User: The target is an SCP2 domain-containing protein: MAVNAFSDEWAVRFKDEVNKSSVYKAAAKGWKWTVGLVIEAEPDKNVPESVGVVMDLFDGEARDIHVGPASEAQSCQFVITAPYTRWKQVATKELDATKGMLQGKLKLKGDLPTIVRYTKASQELTECTTRVPVQWPDER
The starting design is a 64-residue minibinder: SLFDYLYNRELDQVIEEGFEAARIRAGSTDPYGAIPTDEEADALLKGLSDVIEKFDELEKKLNQ

Here is the predicted structure of the unmutated complex.
Amino acid sequence: MAVNAFSDEWAVRFKDEVNKSSVYKAAAKGWKWTVGLVIEAEPDKNVPESVGVVMDLFDGEARDIHVGPASEAQSCQFVITAPYTRWKQVATKELDATKGMLQGKLKLKGDLPTIVRYTKASQELTECTTRVPVQWPDER
Amino acid sequence: SLFDYLYNRELDQVIEEGFEAARIRAGSTDPYGAIPTDEEADALLKGLSDVIEKFDELEKKLNQ
């Protein structure tokens, strides 16, 4: 059953998918920083306000993933900011998140070489979210 | 461990070489100031994938 993209229910299911993934656990070994995703508003796409996704990712496990205000995500140790459309491209595998950060399509606050080192982990996070059926706000 | 050290060293080399290639092409002195082309970014990501696959295979052989 589909859930609204970037909703509280999506976050619960996404966290479960991440913690089920043996690929993620191996790829994210040694990762020890909080990650905030800022999904910038696009009102004409039915995203009227920016949304934050806060992820406490530690050593291959997701200890917490939740949705909140953009300001909460902005307080994380690594912060990745982009408009809703770019995040949809990442989640549907139209844009590799690491490549997006390298090319400025996603704005990174944090150490870029560290993110690049963990590109397999970010790719598996994308795989995990593809296992959560979602309704995209711009397709309603 | 020696395995982890070698793995991380190879990843570091791929990353450093990838950023260096874009920097040299662009004529930038900023370590992170050059935006890679699609080809440069794809090459960097492939280099990382290759190292990961190589060490996954090696780890399996060492644990037999």
How does it sit on the target?

Model: Binder helix 1 runs from target R117, which meets N8, L11 and D12, to a hydrophobic target patch of L102, L112, P113 and V116, covered by I15 and F19. The binder's loop lies against target Q103, and helix 2 stretches from target K99 to K120. Every structure and outcome here is computed, with no experimental confirmation.

User: Is the F19Y, L45D variant predicted to strengthen or weaken binding?

Model: It is predicted to weaken it greatly. Binder F19 normally rests on target L102, L112 and P113, and L45 on target T98 and T119. The variant has no reliable pose, so a penalty for burying polar groups is only an inference.

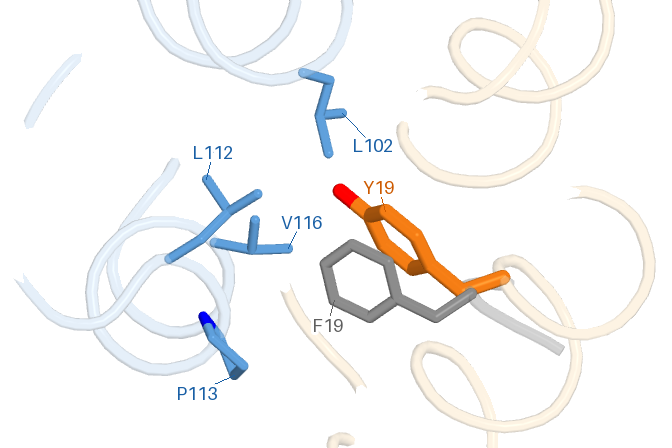
F19Y overlaid on the earlier pose, with the old side chain gray, the new one orange, and target L102, L112, P113 and V116 blue. Throughout, dashed lines are the polar contacts of just the one model drawn; only those that persist from model to model count as bonds in the text.

User: With I15G and D38K, would the binder hold on more firmly?

Model: No, far less firmly in the prediction. No dependable pose emerges, but glycine removes the side chain covering target V116 and R117, and lysine puts a positive charge where binder D38 pairs with target K99.

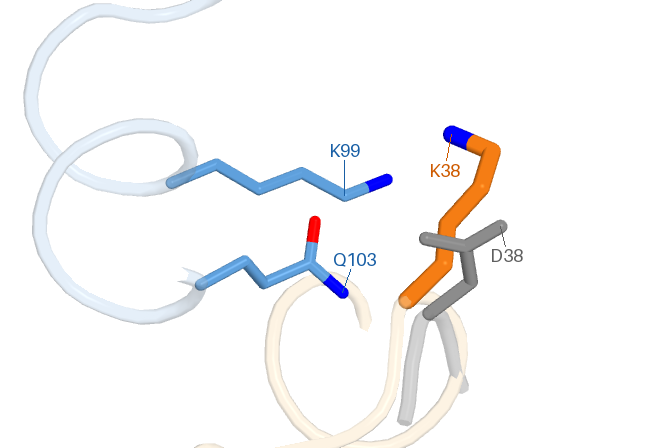
D38K overlaid on the earlier pose, with target K99 and Q103.

User: Does the A41F, L44A variant retain less affinity than the start?

Model: Yes, much less predicted affinity. Its placement is uncertain. Phenylalanine may crowd target K99, while alanine may leave a gap where binder L44 meets target L102 and V116.

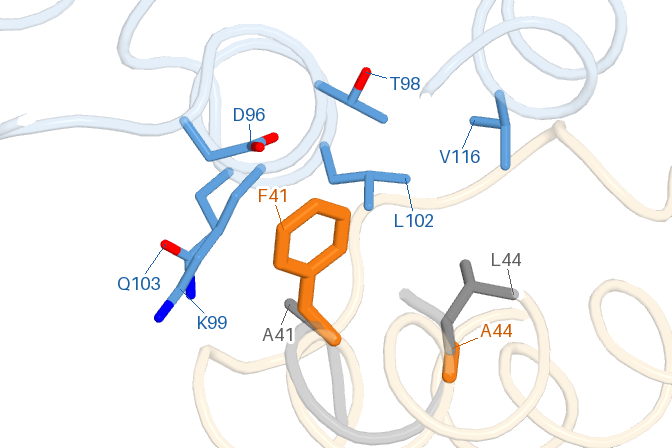
A41F and L44A overlaid on the earlier pose, with target K99, L102 and V116.

User: Where does D12E with L44K land?

Model: Far below the start, as modelled. The binder shifts, and E12 touches target P113 in place of D12's salt bridge to target R117. Binder K44 keeps target L102 but loses V116, perhaps because a charge suits that greasy surface poorly.

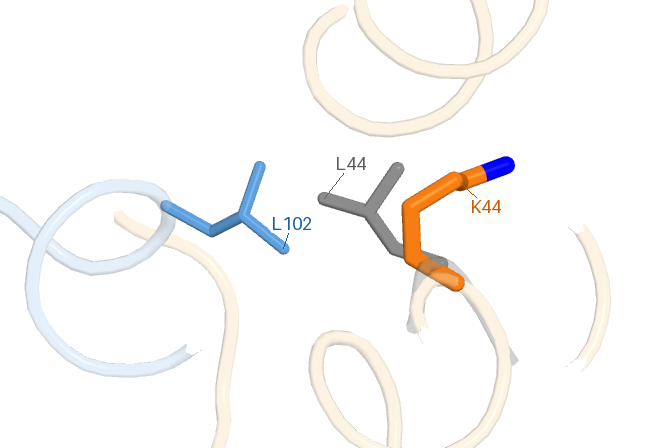
L44K beside target L102, with the old binder overlaid on the new pose.

User: Do L45E and L48I make a better or a worse binder?

Model: A far worse one, by prediction. Binder E45 trades packing on target T98 and T119 for a spot near target D96, where like charges probably repel. Binder I48 keeps target T119 but loses V116.

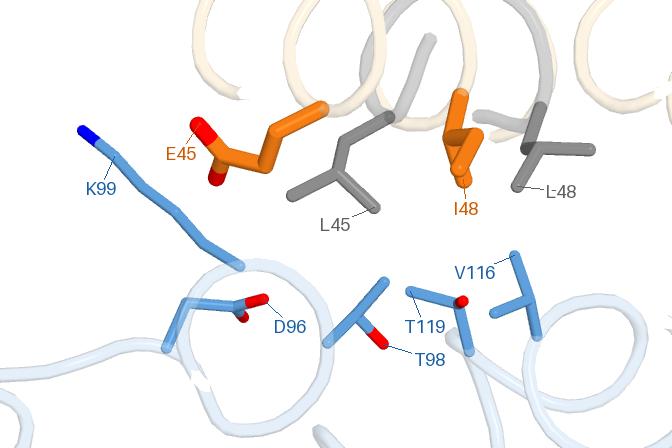
L45E and L48I with target D96, T98, V116 and T119.

User: Are N8Y and I35E expected to strengthen or weaken binding?

Model: They are expected to weaken it, so the start remains the current lead. Binder Y8 replaces a hydrogen bond to target R117 with packing, and bonds to the backbone of target K29. Binder E35 still touches target Q103, but helix 2 loses some packing on target V116 and T119. Either swap could be responsible.

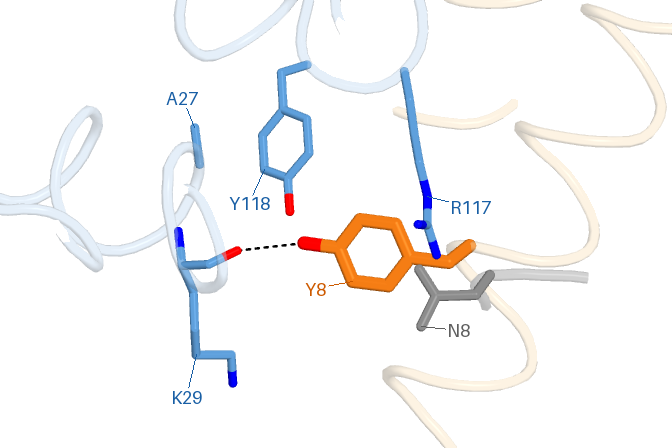
N8Y with target K29, R117 and Y118.

User: Would N8F with I52Y give a firmer hold?

Model: Yes, a firmer predicted hold, and this variant becomes the current lead. Binder F8 lies against target R117 instead of hydrogen bonding to it. Binder Y52 keeps I52's contact with target K120 and adds hydrogen bonds to the target backbone at R117, T119 and K120. A ring against arginine and a hydroxyl reaching the backbone could both help, though neither swap is tested alone.

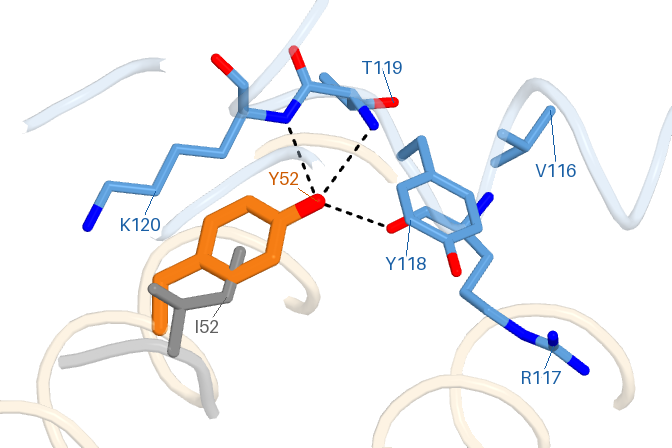
I52Y with target R117, T119 and K120.

User: Does adding E17R and P36F leave less affinity than the current lead has?

Model: No, predicted affinity rises, and both swaps join the current lead. Binder F36 keeps proline's packing on target L102 and its backbone bond to target Q103, and adds a backbone-to-backbone hydrogen bond with L102. Proline lacks the amide hydrogen to donate one, which may explain the gain. Binder position 17 makes no lasting target contact before or after, but an indirect contribution is possible.

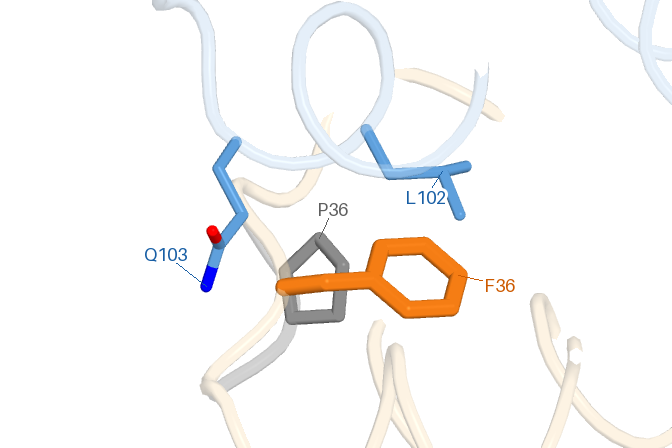
P36F with target L102 and Q103.

User: Where does the I15E, A34W variant land relative to the current lead?

Model: Below it in the prediction. Binder E15 still touches target P113 and V116, and bonds to the backbone of R117 instead of packing against it, but burying a carboxylate there is probably costly. Binder W34, like the alanine, only grazes target L102.

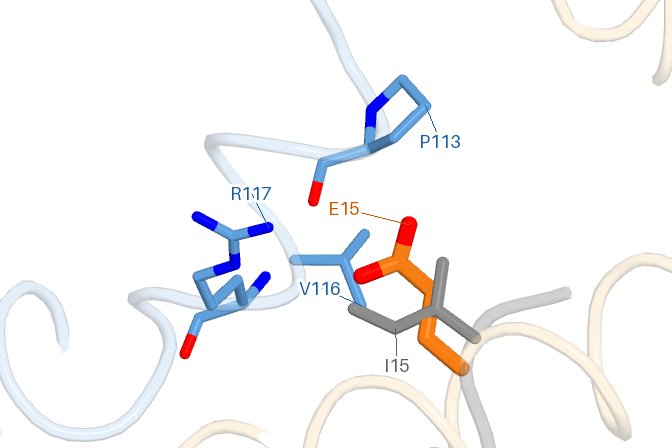
I15E with target P113, V116 and R117.

User: Is the binder better or worse with I35V and L44I?

Model: Worse, as computed. The shorter binder V35 leaves target Q103 and just brushes L102. Binder I44 only skims target L102 and V116, whereas leucine sits against L102. Side-chain shape seems to matter even in conservative swaps.

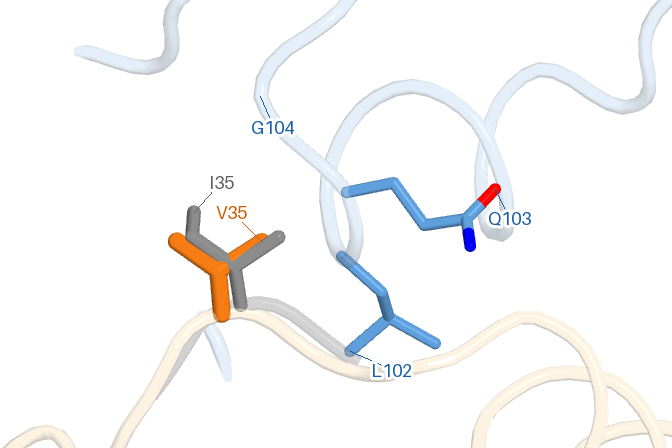
I35V with target L102, Q103 and G104.

User: Are D38Q and L45N predicted to strengthen or weaken binding?

Model: They are predicted to weaken it. Binder Q38 keeps the hydrogen bond to target Q103 but loses the salt bridge to K99. Binder N45 touches target K99 without leucine's reach to D96 and T98. Lost charge pairing and thinner packing could each contribute.

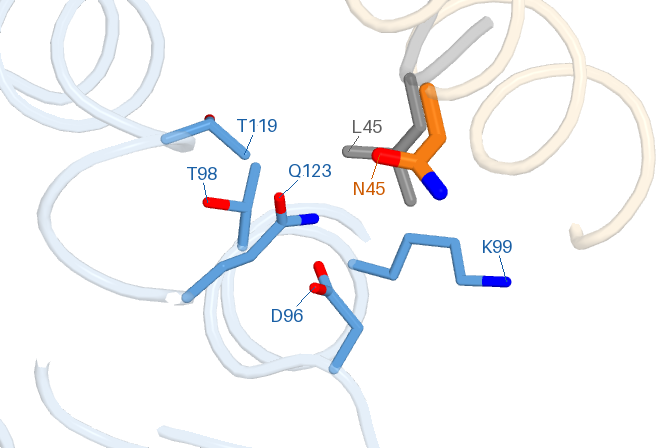
L45N with target D96, T98 and K99.

User: Would I15W and F36W tighten the grip?

Model: No, the modelled grip is about the same, and the current lead stays. Binder W15 leaves target R117 and spreads onto L102 and L112, which binder F19 gives up, so the changes may cancel. Binder W36 still meets target L102 and Q103 but loses the backbone bond with L102.

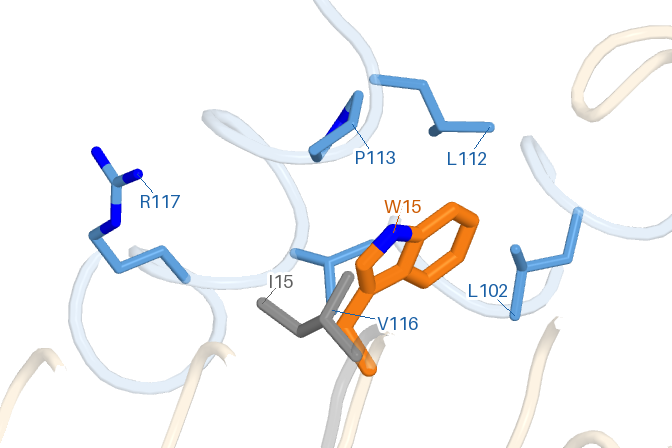
I15W with target L102, L112, P113 and V116.

User: Does the F36Y, A41P variant retain less affinity?

Model: Yes, far less by prediction, and it has no trustworthy pose. In the current lead, F36 holds target L102 and Q103, and A41 sits against target K99. Proline may distort helix 2, though its effect cannot be separated from tyrosine's.

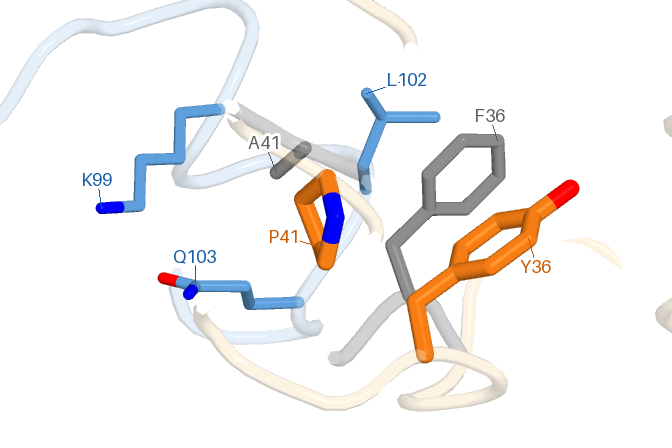
A41P and F36Y with target K99, L102 and Q103.

User: Where do D4P and L11Y place the design?

Model: Far below the current lead, as modelled. The pose shifts, and binder P4 loses the salt bridge that D4 makes with target K29 in the current lead. Binder Y11 still leans on target R117, as leucine does. The lost charge, proline in a helix or the bulkier ring might each be at fault.

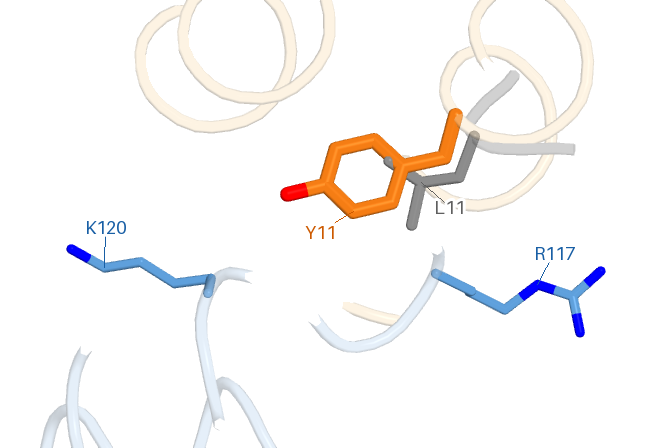
L11Y with target R117 and K120.

User: Do D4E and L45I make a better or a worse binder?

Model: Neither; predicted binding stays comparable, and the swaps are not kept. Binder E4 preserves the salt bridge to target K29, and I45 the packing on target D96, T98 and K99. Keeping the same chemistry appears sufficient here.

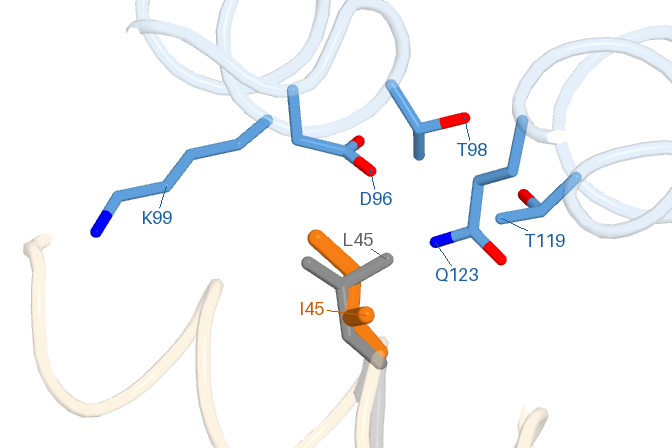
L45I with target D96, T98 and K99.

User: Is F19Y with A41K expected to strengthen or weaken binding?

Model: It is expected to weaken it sharply, with no reliable pose to show why. Binder Y19 would bring a hydroxyl to hydrophobic target L102 and L112, and binder K41 a like charge to target K99.

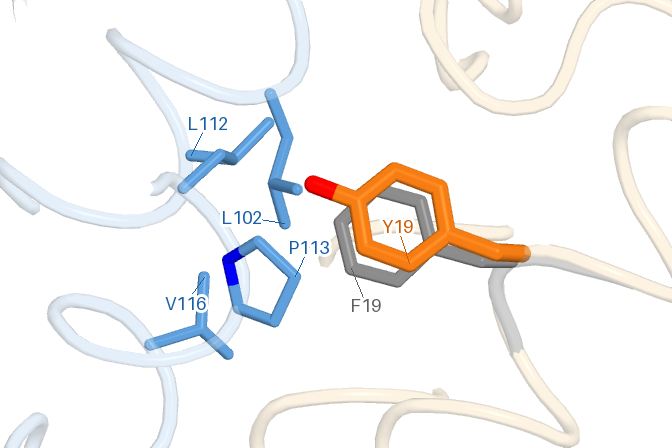
F19Y overlaid on the earlier pose, with target L102, L112, P113 and V116.

User: Would the binder hold more firmly with D12G and A41H?

Model: No, far less firmly, as computed. The pose is unresolved, but glycine cannot make binder D12's salt bridge to target R117, and histidine may be too large for alanine's place against target K99.

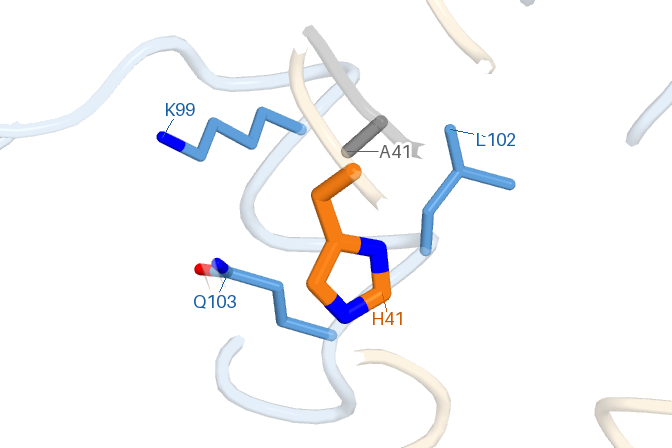
A41H with target K99, L102 and Q103.

User: Does the F36I, L48Q variant retain less affinity than the current lead?

Model: Yes, its predicted affinity is much lower. Binder I36 still touches target L102 but loses the backbone bonds to L102 and Q103, so merely replacing the original proline seems insufficient. Binder Q48 exchanges packing on target T119 for hydrogen bonds to T119 and the V116 backbone, which apparently do not compensate.

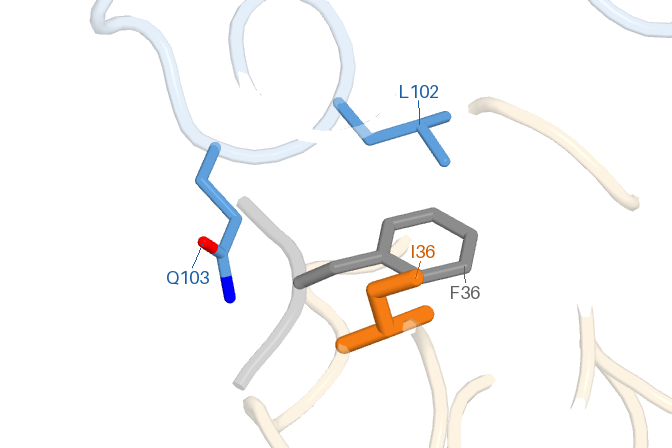
F36I with target L102 and Q103.

User: Which design comes out best overall?

Model: The one carrying N8F, E17R, P36F and I52Y, which is predicted to bind far better than the start and has a confidently modelled interface.
Its sequence is: SLFDYLYFRELDQVIERGFEAARIRAGSTDPYGAIFTDEEADALLKGLSDVYEKFDELEKKLNQ

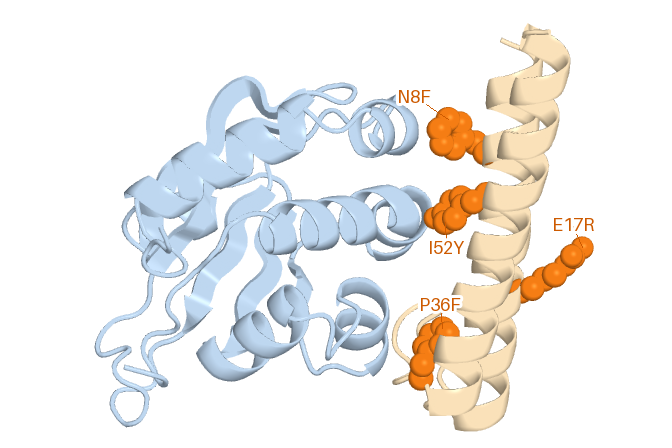
The final complex, with the target pale blue, the binder pale orange and the side chains that differ from the start as orange spheres.

User: What does this target want from a binder?

Model: The predictions favor a hydrophobic center, with binder I15, F19 and L44 covering target L102, L112, P113 and V116. Around it they favor acids facing the target's bases: binder D12 at R117, D38 and D42 at K99, and aspartate or glutamate at binder position 4 for K29.

They also favor aromatic residues at the edges: binder F8 on target R117 and Y118, binder F36 on target L102 with its backbone bonds intact, and binder Y52 both touching target K120 and bonding to its backbone. Helix 2 fares best with leucine or isoleucine at 45, leucine at 48 and a small alanine at 41.

Because the swaps come in pairs, advice on any single position is an inference. Still, the predictions argue against charged or polar side chains at binder positions 15, 19, 44, 45 and 48, especially an acid near target D96. They also disfavor bulk at 41, glycine or proline in the contacting helices, and giving up the salt bridges.